User: The target is a bacterial SGNH hydrolase-type esterase domain-containing protein.

Target sequence: MLVASAALAAYPDRGLRFYNRGISGNKVPDLQARWADDVLALKPDVLSILIGVNDFWHTLSHGYTGTVQDYETQFTALLDETTRALPNARLVILEPFVLRCGAVDDRWFPEFDQRRAAAARVAQHARATFIGLQKTFDDLSRRATPAYWAADGVHPTPAGHAVIAEHWRRAAHL

Starting minibinder: MEMRAEIDGNEVTIYIKYDNGSELKAIFENAPSAKVSSVSYEAVEVDDEKLFALVIEYYDSDGEEVSFNAVLLEKR

Computed backbone of the complex, before any changes:
């Protein structure tokens, strides 16, 4: 299960409130379809988004026709809408990443790398914080097998999620 | 550090009491259609440090896993 993750934080008086609006299998168009009600209405102080693995994977598994350019255009539009609705929210974009095991093989490349680069450009355009993850997990995969971090190459294990959470914590300054 | 979790439908409340007496309350809320199925602790290594992660798993009414949270915990 790889989920389009939107981690939301609100800071009530003495605590943190996190809203998880990630849905397994979502692509950028799926986020757009539910964005106002599921995300913008919550008025988060911090909004985190990890999206793009399914935008590529579904071209292999489900006949999806979205291109790298479609991904970049759609994601840019989503963040432009977000910035207009929530001008004071802190945006954090996490790099979509995969590891070469399970479902991930040579068919994913080089196009998936182009989608990672597109996510970085989208984040830069929105002036969002960008958290690189692909190099981190490539380095970790030399110490332990790729499957230790993402069992099917796509869905992080608990260990993989802990790495993501630590990088998020550093970037969010919580 | 002491920690406990309370589960109420799609919401998990985590209470942490640190050794210095300070306390933190964190609330994790998923979509109303998602149900919390488990809360567990996992030992993980991050940057050569051994840390504990709280893992919360969410399932829909059909029993399909729809998301999860991992919360990195520090231990003194």
């Amino acid at each position: 299960m790889l989920v389009a993750s939107a981690a939301l934080a609100a800071y009530p008086d003495r605590g943190l409130r996190f809203y998880n609006r990630g849905i397994s299998g979502n692509k950028v168009p799926d986020l757009q379809a539910r964005w106002a009600d599921d995300v913008l209405a919550l008025k988060p102080d911090v909004l985190s988004i990890l999206i793009g693995v399914n935008d590529f994977w579904h071209t292999l598994s489900h006949g999806y026709t979205g291109t790298v350019q479609d991904y970049e255009t759609q994601f840019t539009a989503l963040l432009d809408e977000t910035t207009r609705a929530l001008p004071n929210a802190r945006l954090v974009i996490l790099e979509p990443f995969v590891l070469r095991c399970g479902a991930v093989d040579d068919r994913w490349f080089p196009e998936f790398d182009q989608r990672r680069a597109a996510a970085a450009r989208v984040a830069q355009h929105a002036r969002a914080t960008f958290i690189g993850l692909q190099k981190t997990f490539d380095d970790l995969s030399r110490r332990a097998t790729p499957a230790y971090w993402a069992a099917d190459g796509v869905h992080p294990t608990p260990a993989g999620h802990a790495v993501i959470a630590e990088h998020w914590r550093r970037a969010a300054h919580l | 550090m002491e920690m406990r979790a309370e589960i109420d439908g799609n919401e998990v409340t985590i209470y942490i009491k640190y050794d210095n007496g300070s306390e933190l309350k964190a609330i994790f809320e998923n979509a109303p259609s998602a149900k919390v199925s488990s809360v567990s602790y996992e030992a993980v290594e991050v940057d050569d440090e051994k840390l504990f992660a709280l893992v919360i798993e969410y399932y829909d009414s059909d029993g399909e896993e729809v998301s999860f949270n991992a919360v990195l915990l520090e231990k003194r």

Model: All structures and binding outcomes here are computed, not measured, and reflect how a structure prediction model judges each design's interface.

User: Suppose the starting binder, our template, gets N30->L and N69->F. Is that an upgrade for binding?

Model: No, the prediction is more of a wash, so the template stays. On the binder's third strand, L30 lies against target N20, as the asparagine does. On the sixth, N69 only grazes N20, whereas F69 rests on target H161. The binder shifts, gaining contact with target P12 and A165 while its L72 leaves target E166, so gains and losses may cancel.

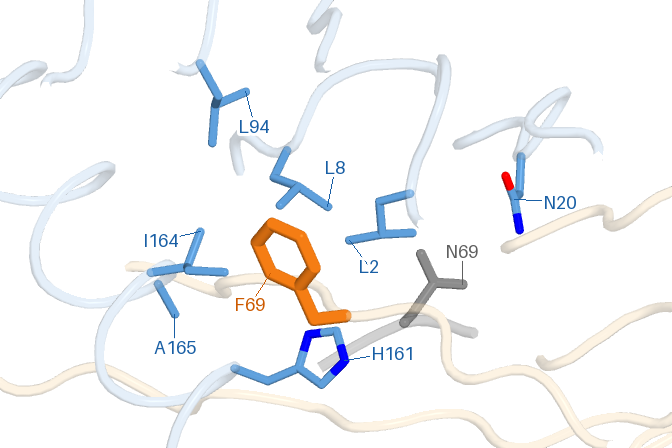
N69->F near target N20, H161 and A165, with the old side chain gray, the new one orange and target residues blue. Dashes in these pictures mark polar contacts in a single prediction; the text follows the consensus of the predictions, so the two can differ.

User: Compared with the template, does E29->D improve binding?

Model: Yes, predicted binding improves, and this becomes the template. Position 29 pairs its backbone with target F18 and N20, extending a sheet across the interface. The shorter aspartate keeps that pairing and the salt bridge to target R21, loses the one to R17, and adds a backbone hydrogen bond to R21. As the binder resettles, its N30 and Y58 hydrogen-bond to target N20. A shorter acid may let the strands fit more closely.

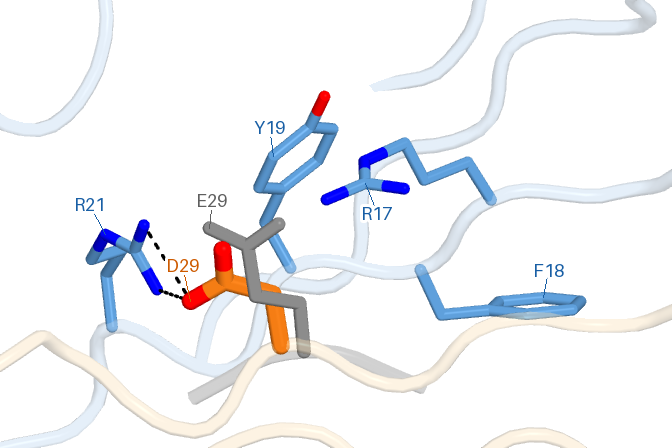
E29->D beside target R17, F18, Y19 and R21.

User: What is your verdict on D29->W, Y58->N and V71->S: a help, a hindrance or neither?

Model: A large predicted hindrance, and the template stands. The model cannot place this binder reliably, so there are no new contacts to read. In the template, D29 bridges to target R21, Y58 hydrogen-bonds to target N20, and V71 touches target A165. Trading the acid for a bulky ring and shrinking the other two could undermine all of this, but the blame cannot be divided.

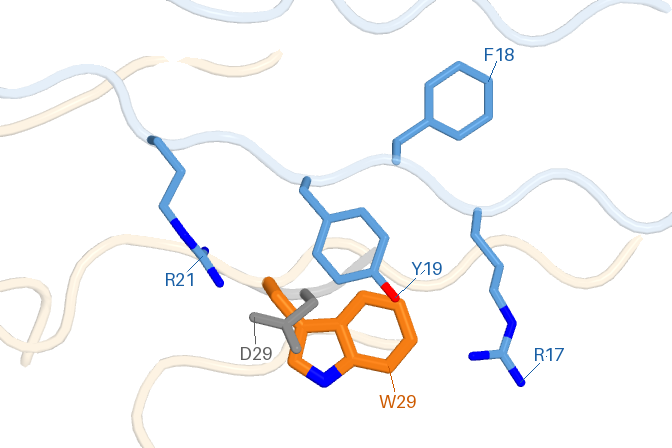
D29->W with target R17, F18, Y19 and R21.

User: Rate F28->W with D29->P: helps, hurts or neutral?

Model: It hurts badly in the prediction, which again finds no dependable binding position. Neither change is kept. Proline has no backbone NH to donate and no charge for target R21, so it probably disrupts the strand pairing. Tryptophan may also be too large where binder F28 meets target F18.

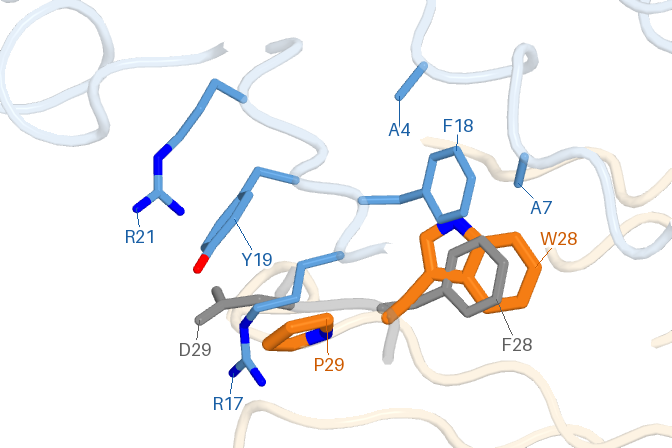
F28->W and D29->P near target R17, F18, Y19 and R21.

User: Would swapping in E65->Y and F68->T be an upgrade?

Model: Yes, a predicted upgrade, and the new template. Binder loop residue E65 has no lasting target contact, but tyrosine reaches target S24 and H155. On the sixth strand, F68 leans on target N20, while the smaller T68 makes a backbone hydrogen bond to it and touches target H161. The binder moves, bringing E42 against target P158 and A159, and A53 against target A162, though its N30 and A31 lose contacts. Either change, or both, could be responsible.

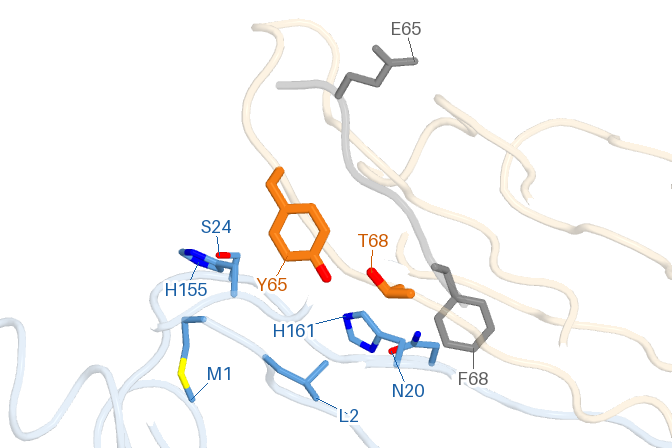
E65->Y and F68->T among target N20, S24, H155 and H161.

User: Does a design with E23->D and D29->G bind better than the template?

Model: No, predicted binding declines sharply, so both are dropped. In this template, D29 bridges to both target R17 and R21 and lies against Y19. Glycine keeps the backbone pairing with target F18 and N20 but loses the rest, and binder E11 also loses its salt bridge to R17. Position 23 gives up only a faint brush with target R14. That points to position 29 as the likelier cause, and suggests backbone pairing alone is not enough.

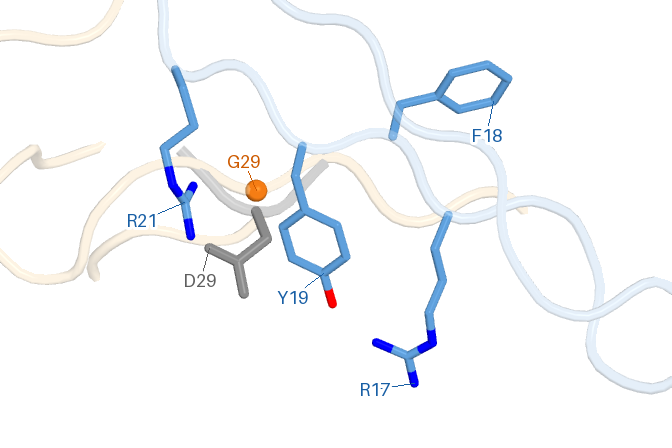
D29->G alongside target R17, F18, Y19 and R21.

User: Are E23->Q, L24->E and S67->R a help, a hindrance or neither?

Model: A hindrance, by the prediction, and the template is unchanged. R67 turns serine's glancing contact with target N20 and G22 into a firmer one, including a hydrogen bond to G22's backbone. But Q23 makes no stable contact, and E24 touches target P12 instead of L16, the leucine's greasy partner. The binder shifts, and its K25 and I27 lose their backbone bonds to L16. Fraying this end of the strand pairing plausibly outweighs what arginine adds.

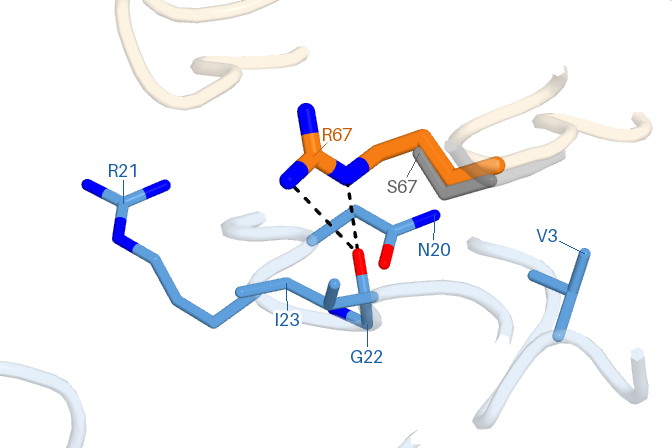
S67->R near target N20, R21, G22 and I23.

User: How do N30->L, K35->D and N69->F rate: helpful, harmful or neutral?

Model: They help greatly in the model, and all three enter the template. Where N30 only skims target N20 and R21, L30 sits against N20 and makes a backbone hydrogen bond to R21. F69 exchanges asparagine's hydrogen bond to N20 for contact with target A4, F18 and N20, a partly nonpolar patch suited to a ring. Binder A31 also settles against target R21 and I23.

Loop position 35 has no stable contact either way, though an indirect effect is possible. The changes at 30 and 69 are a wash on the starting binder, where F69 faces target H161, so their value may depend on the surrounding residues.

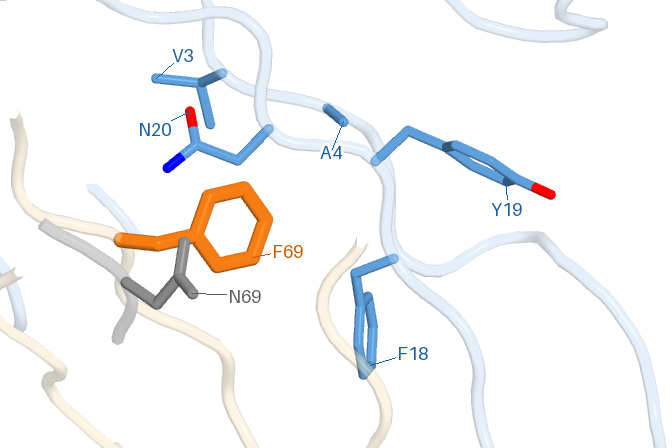
N69->F with target A4, F18 and N20.

User: Suppose K25->R and Y65->R go in. Is that an upgrade?

Model: No, it is predicted to be about even, and the template stays. Position 25 holds target L16 through its backbone, which arginine does equally well. R65 replaces tyrosine's contact with target S24 with a backbone hydrogen bond. Binder V66 and S67 gain bonds to S24 too, while L30 slips off target N20. Position 65 apparently need not be aromatic.

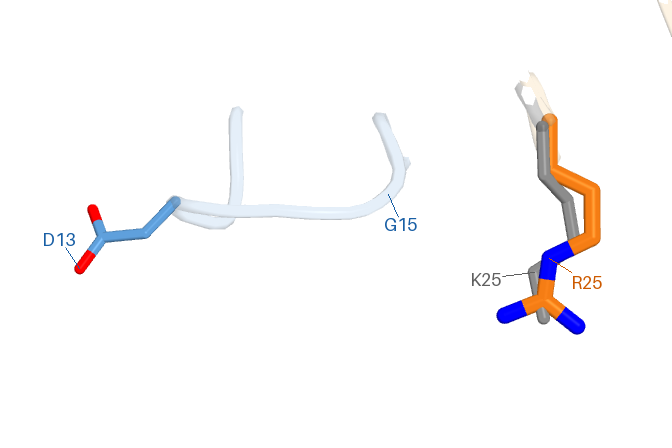
K25->R near target D13 and G15.

User: Against the template, do F28->N and L72->Y improve binding?

Model: No, modelled binding declines, and neither is carried forward. Small, polar N28 hardly reaches target F18, giving up a contact between aromatic rings. Y72 keeps leucine's contacts with target A165, E166 and R169 and adds a hydrogen bond to the backbone of A162, but binder L51 loses touch with R169. The missing ring at 28 is a reasonable suspect, though tyrosine's bulk could contribute.

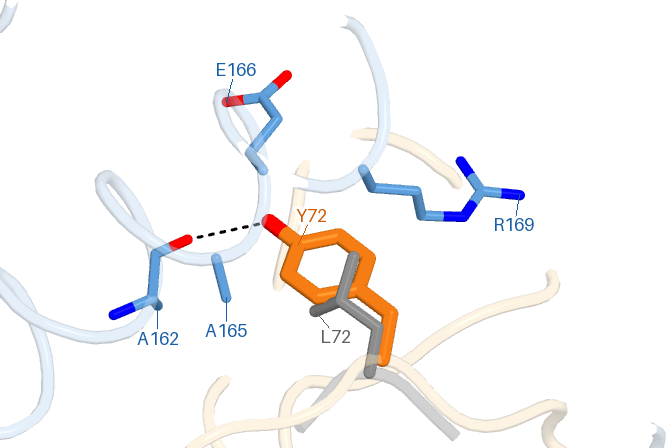
L72->Y beside target A162, A165, E166 and R169.

User: What is the verdict on K25->Q, E42->R and L72->V?

Model: Neither help nor hindrance in the prediction, so the template holds. Q25 keeps the backbone pairing with target L16. On the fourth strand, R42 touches target P158 just as glutamate does, suggesting charge matters little there. V72 still reaches A165, E166 and R169 on the target helix, so a smaller nonpolar side chain seems sufficient.

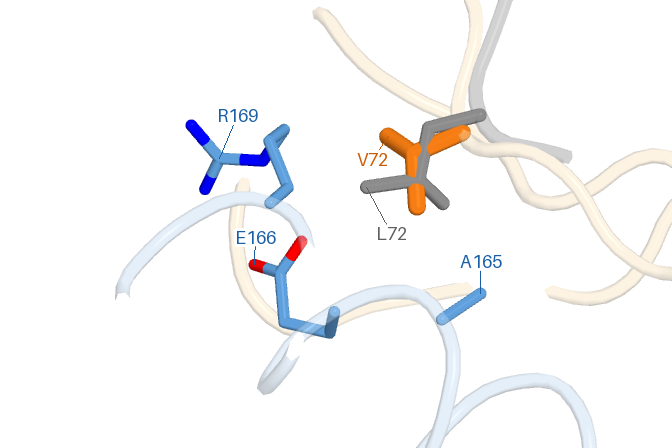
L72->V with target A165, E166 and R169.

User: Rate D29->E with T68->F: helps, hurts or neutral?

Model: It is predicted to hurt a great deal, and the template stays. Both changes restore starting residues. E29 keeps the salt bridges to target R17 and R21 but lacks the backbone hydrogen bond to R21. F68 leaves threonine's contact with target H161 and only brushes target M1. The binder shifts, and its L24, L30 and A31 come off target L16, N20 and R21, respectively. Larger side chains here seem to spoil the fit, even with the charge preserved.

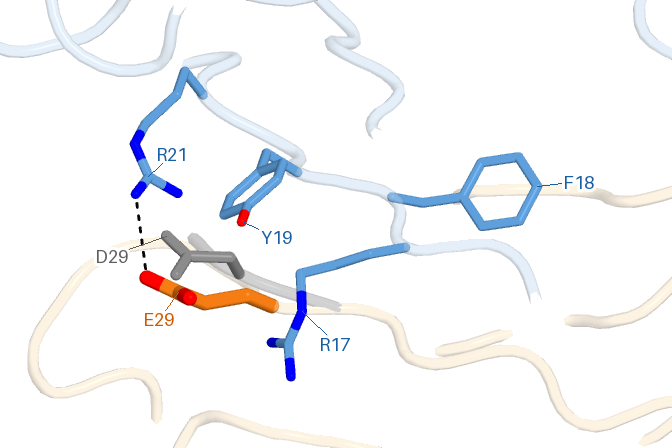
D29->E next to target R17, F18, Y19 and R21.

User: Would V46->H and L51->W be an upgrade?

Model: No, a predicted downgrade, so they are left out. In a binder loop, H46 meets target E166 as valine does, and on the fifth strand W51 meets target R169 as leucine does. Binder D48 replaces D47 as the like charge near E166. These contacts do not explain the decline, although the larger rings might fit poorly against the helix.

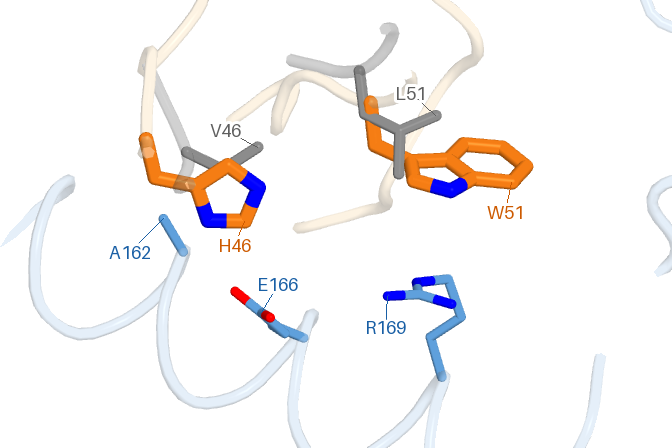
V46->H and L51->W near target A162, E166 and R169.

User: Does K25->L alone improve on the template?

Model: No, predicted binding is on a par, and lysine stays. The backbone bond to target L16 persists, and binder S67 picks up a contact with target G22. Together with the arginine and glutamine designs, this suggests the backbone does the work at position 25.

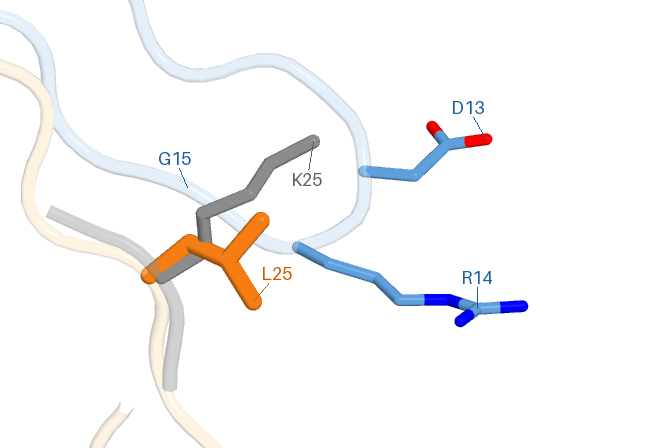
K25->L near target D13, R14 and G15.

User: Are L24->Y, F69->M and A70->V a help, a hindrance or neither?

Model: A predicted hindrance, and the template is kept. Y24 leaves target L16 for P12, as glutamate does at this position. Flexible M69 still touches target F18 and N20, but swaps A4 for L8 and has no ring to set against F18. V70 adds target A165 to alanine's contact with H161, while binder L72 loses target E166. A new salt bridge from binder D47 to target R170 evidently does not compensate, and no single change can be blamed.

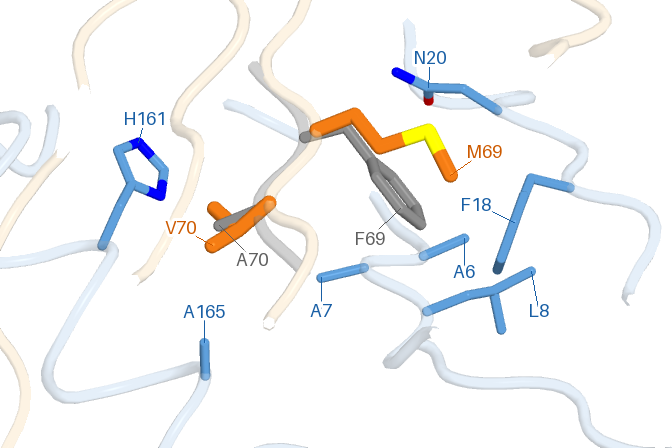
F69->M and A70->V among target L8, F18, N20, H161 and A165.

User: Which design is best overall, and what does this target want?

Model: The best carries E29->D, N30->L, K35->D, E65->Y, F68->T and N69->F. It is predicted to bind far better than the starting binder, with a confidently modelled interface.

Its sequence: MEMRAEIDGNEVTIYIKYDNGSELKAIFDLAPSADVSSVSYEAVEVDDEKLFALVIEYYDSDGEYVSTFAVLLEKR

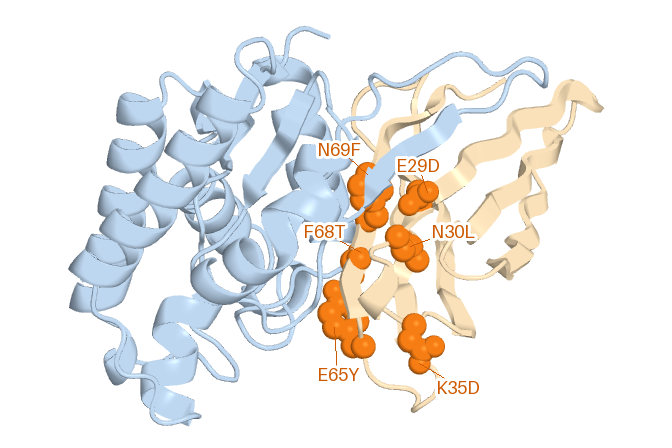
The whole final complex, with the target pale blue, the binder pale orange and side chains that differ from the start as orange spheres.

The predictions favor a binder whose residues 25, 27, 29 and 31 pair through their backbones with the target strand from L16 to N20. Position 29 has the clearest preference: a short acid between target R17 and R21, with binder E11 also bridging to R17. Around it, they favor leucine at 24 against target L16, phenylalanines at 28 and 69 against target F18, and leucine at 30 against target N20, though this evidence comes from combined changes.

Along the target helix from P158 to R169, they favor modest, mostly nonpolar side chains: binder V44, V46, L51, A53, T68, A70, and leucine or valine at 72. Binder position 25 tolerates varied side chains, and 42 and 65 appear to accept arginine.

The predictions disfavor designs that lengthen or remove the acid at 29, loosen the pairing with target L16, lose the rings beside target F18, or set bulky rings against the helix.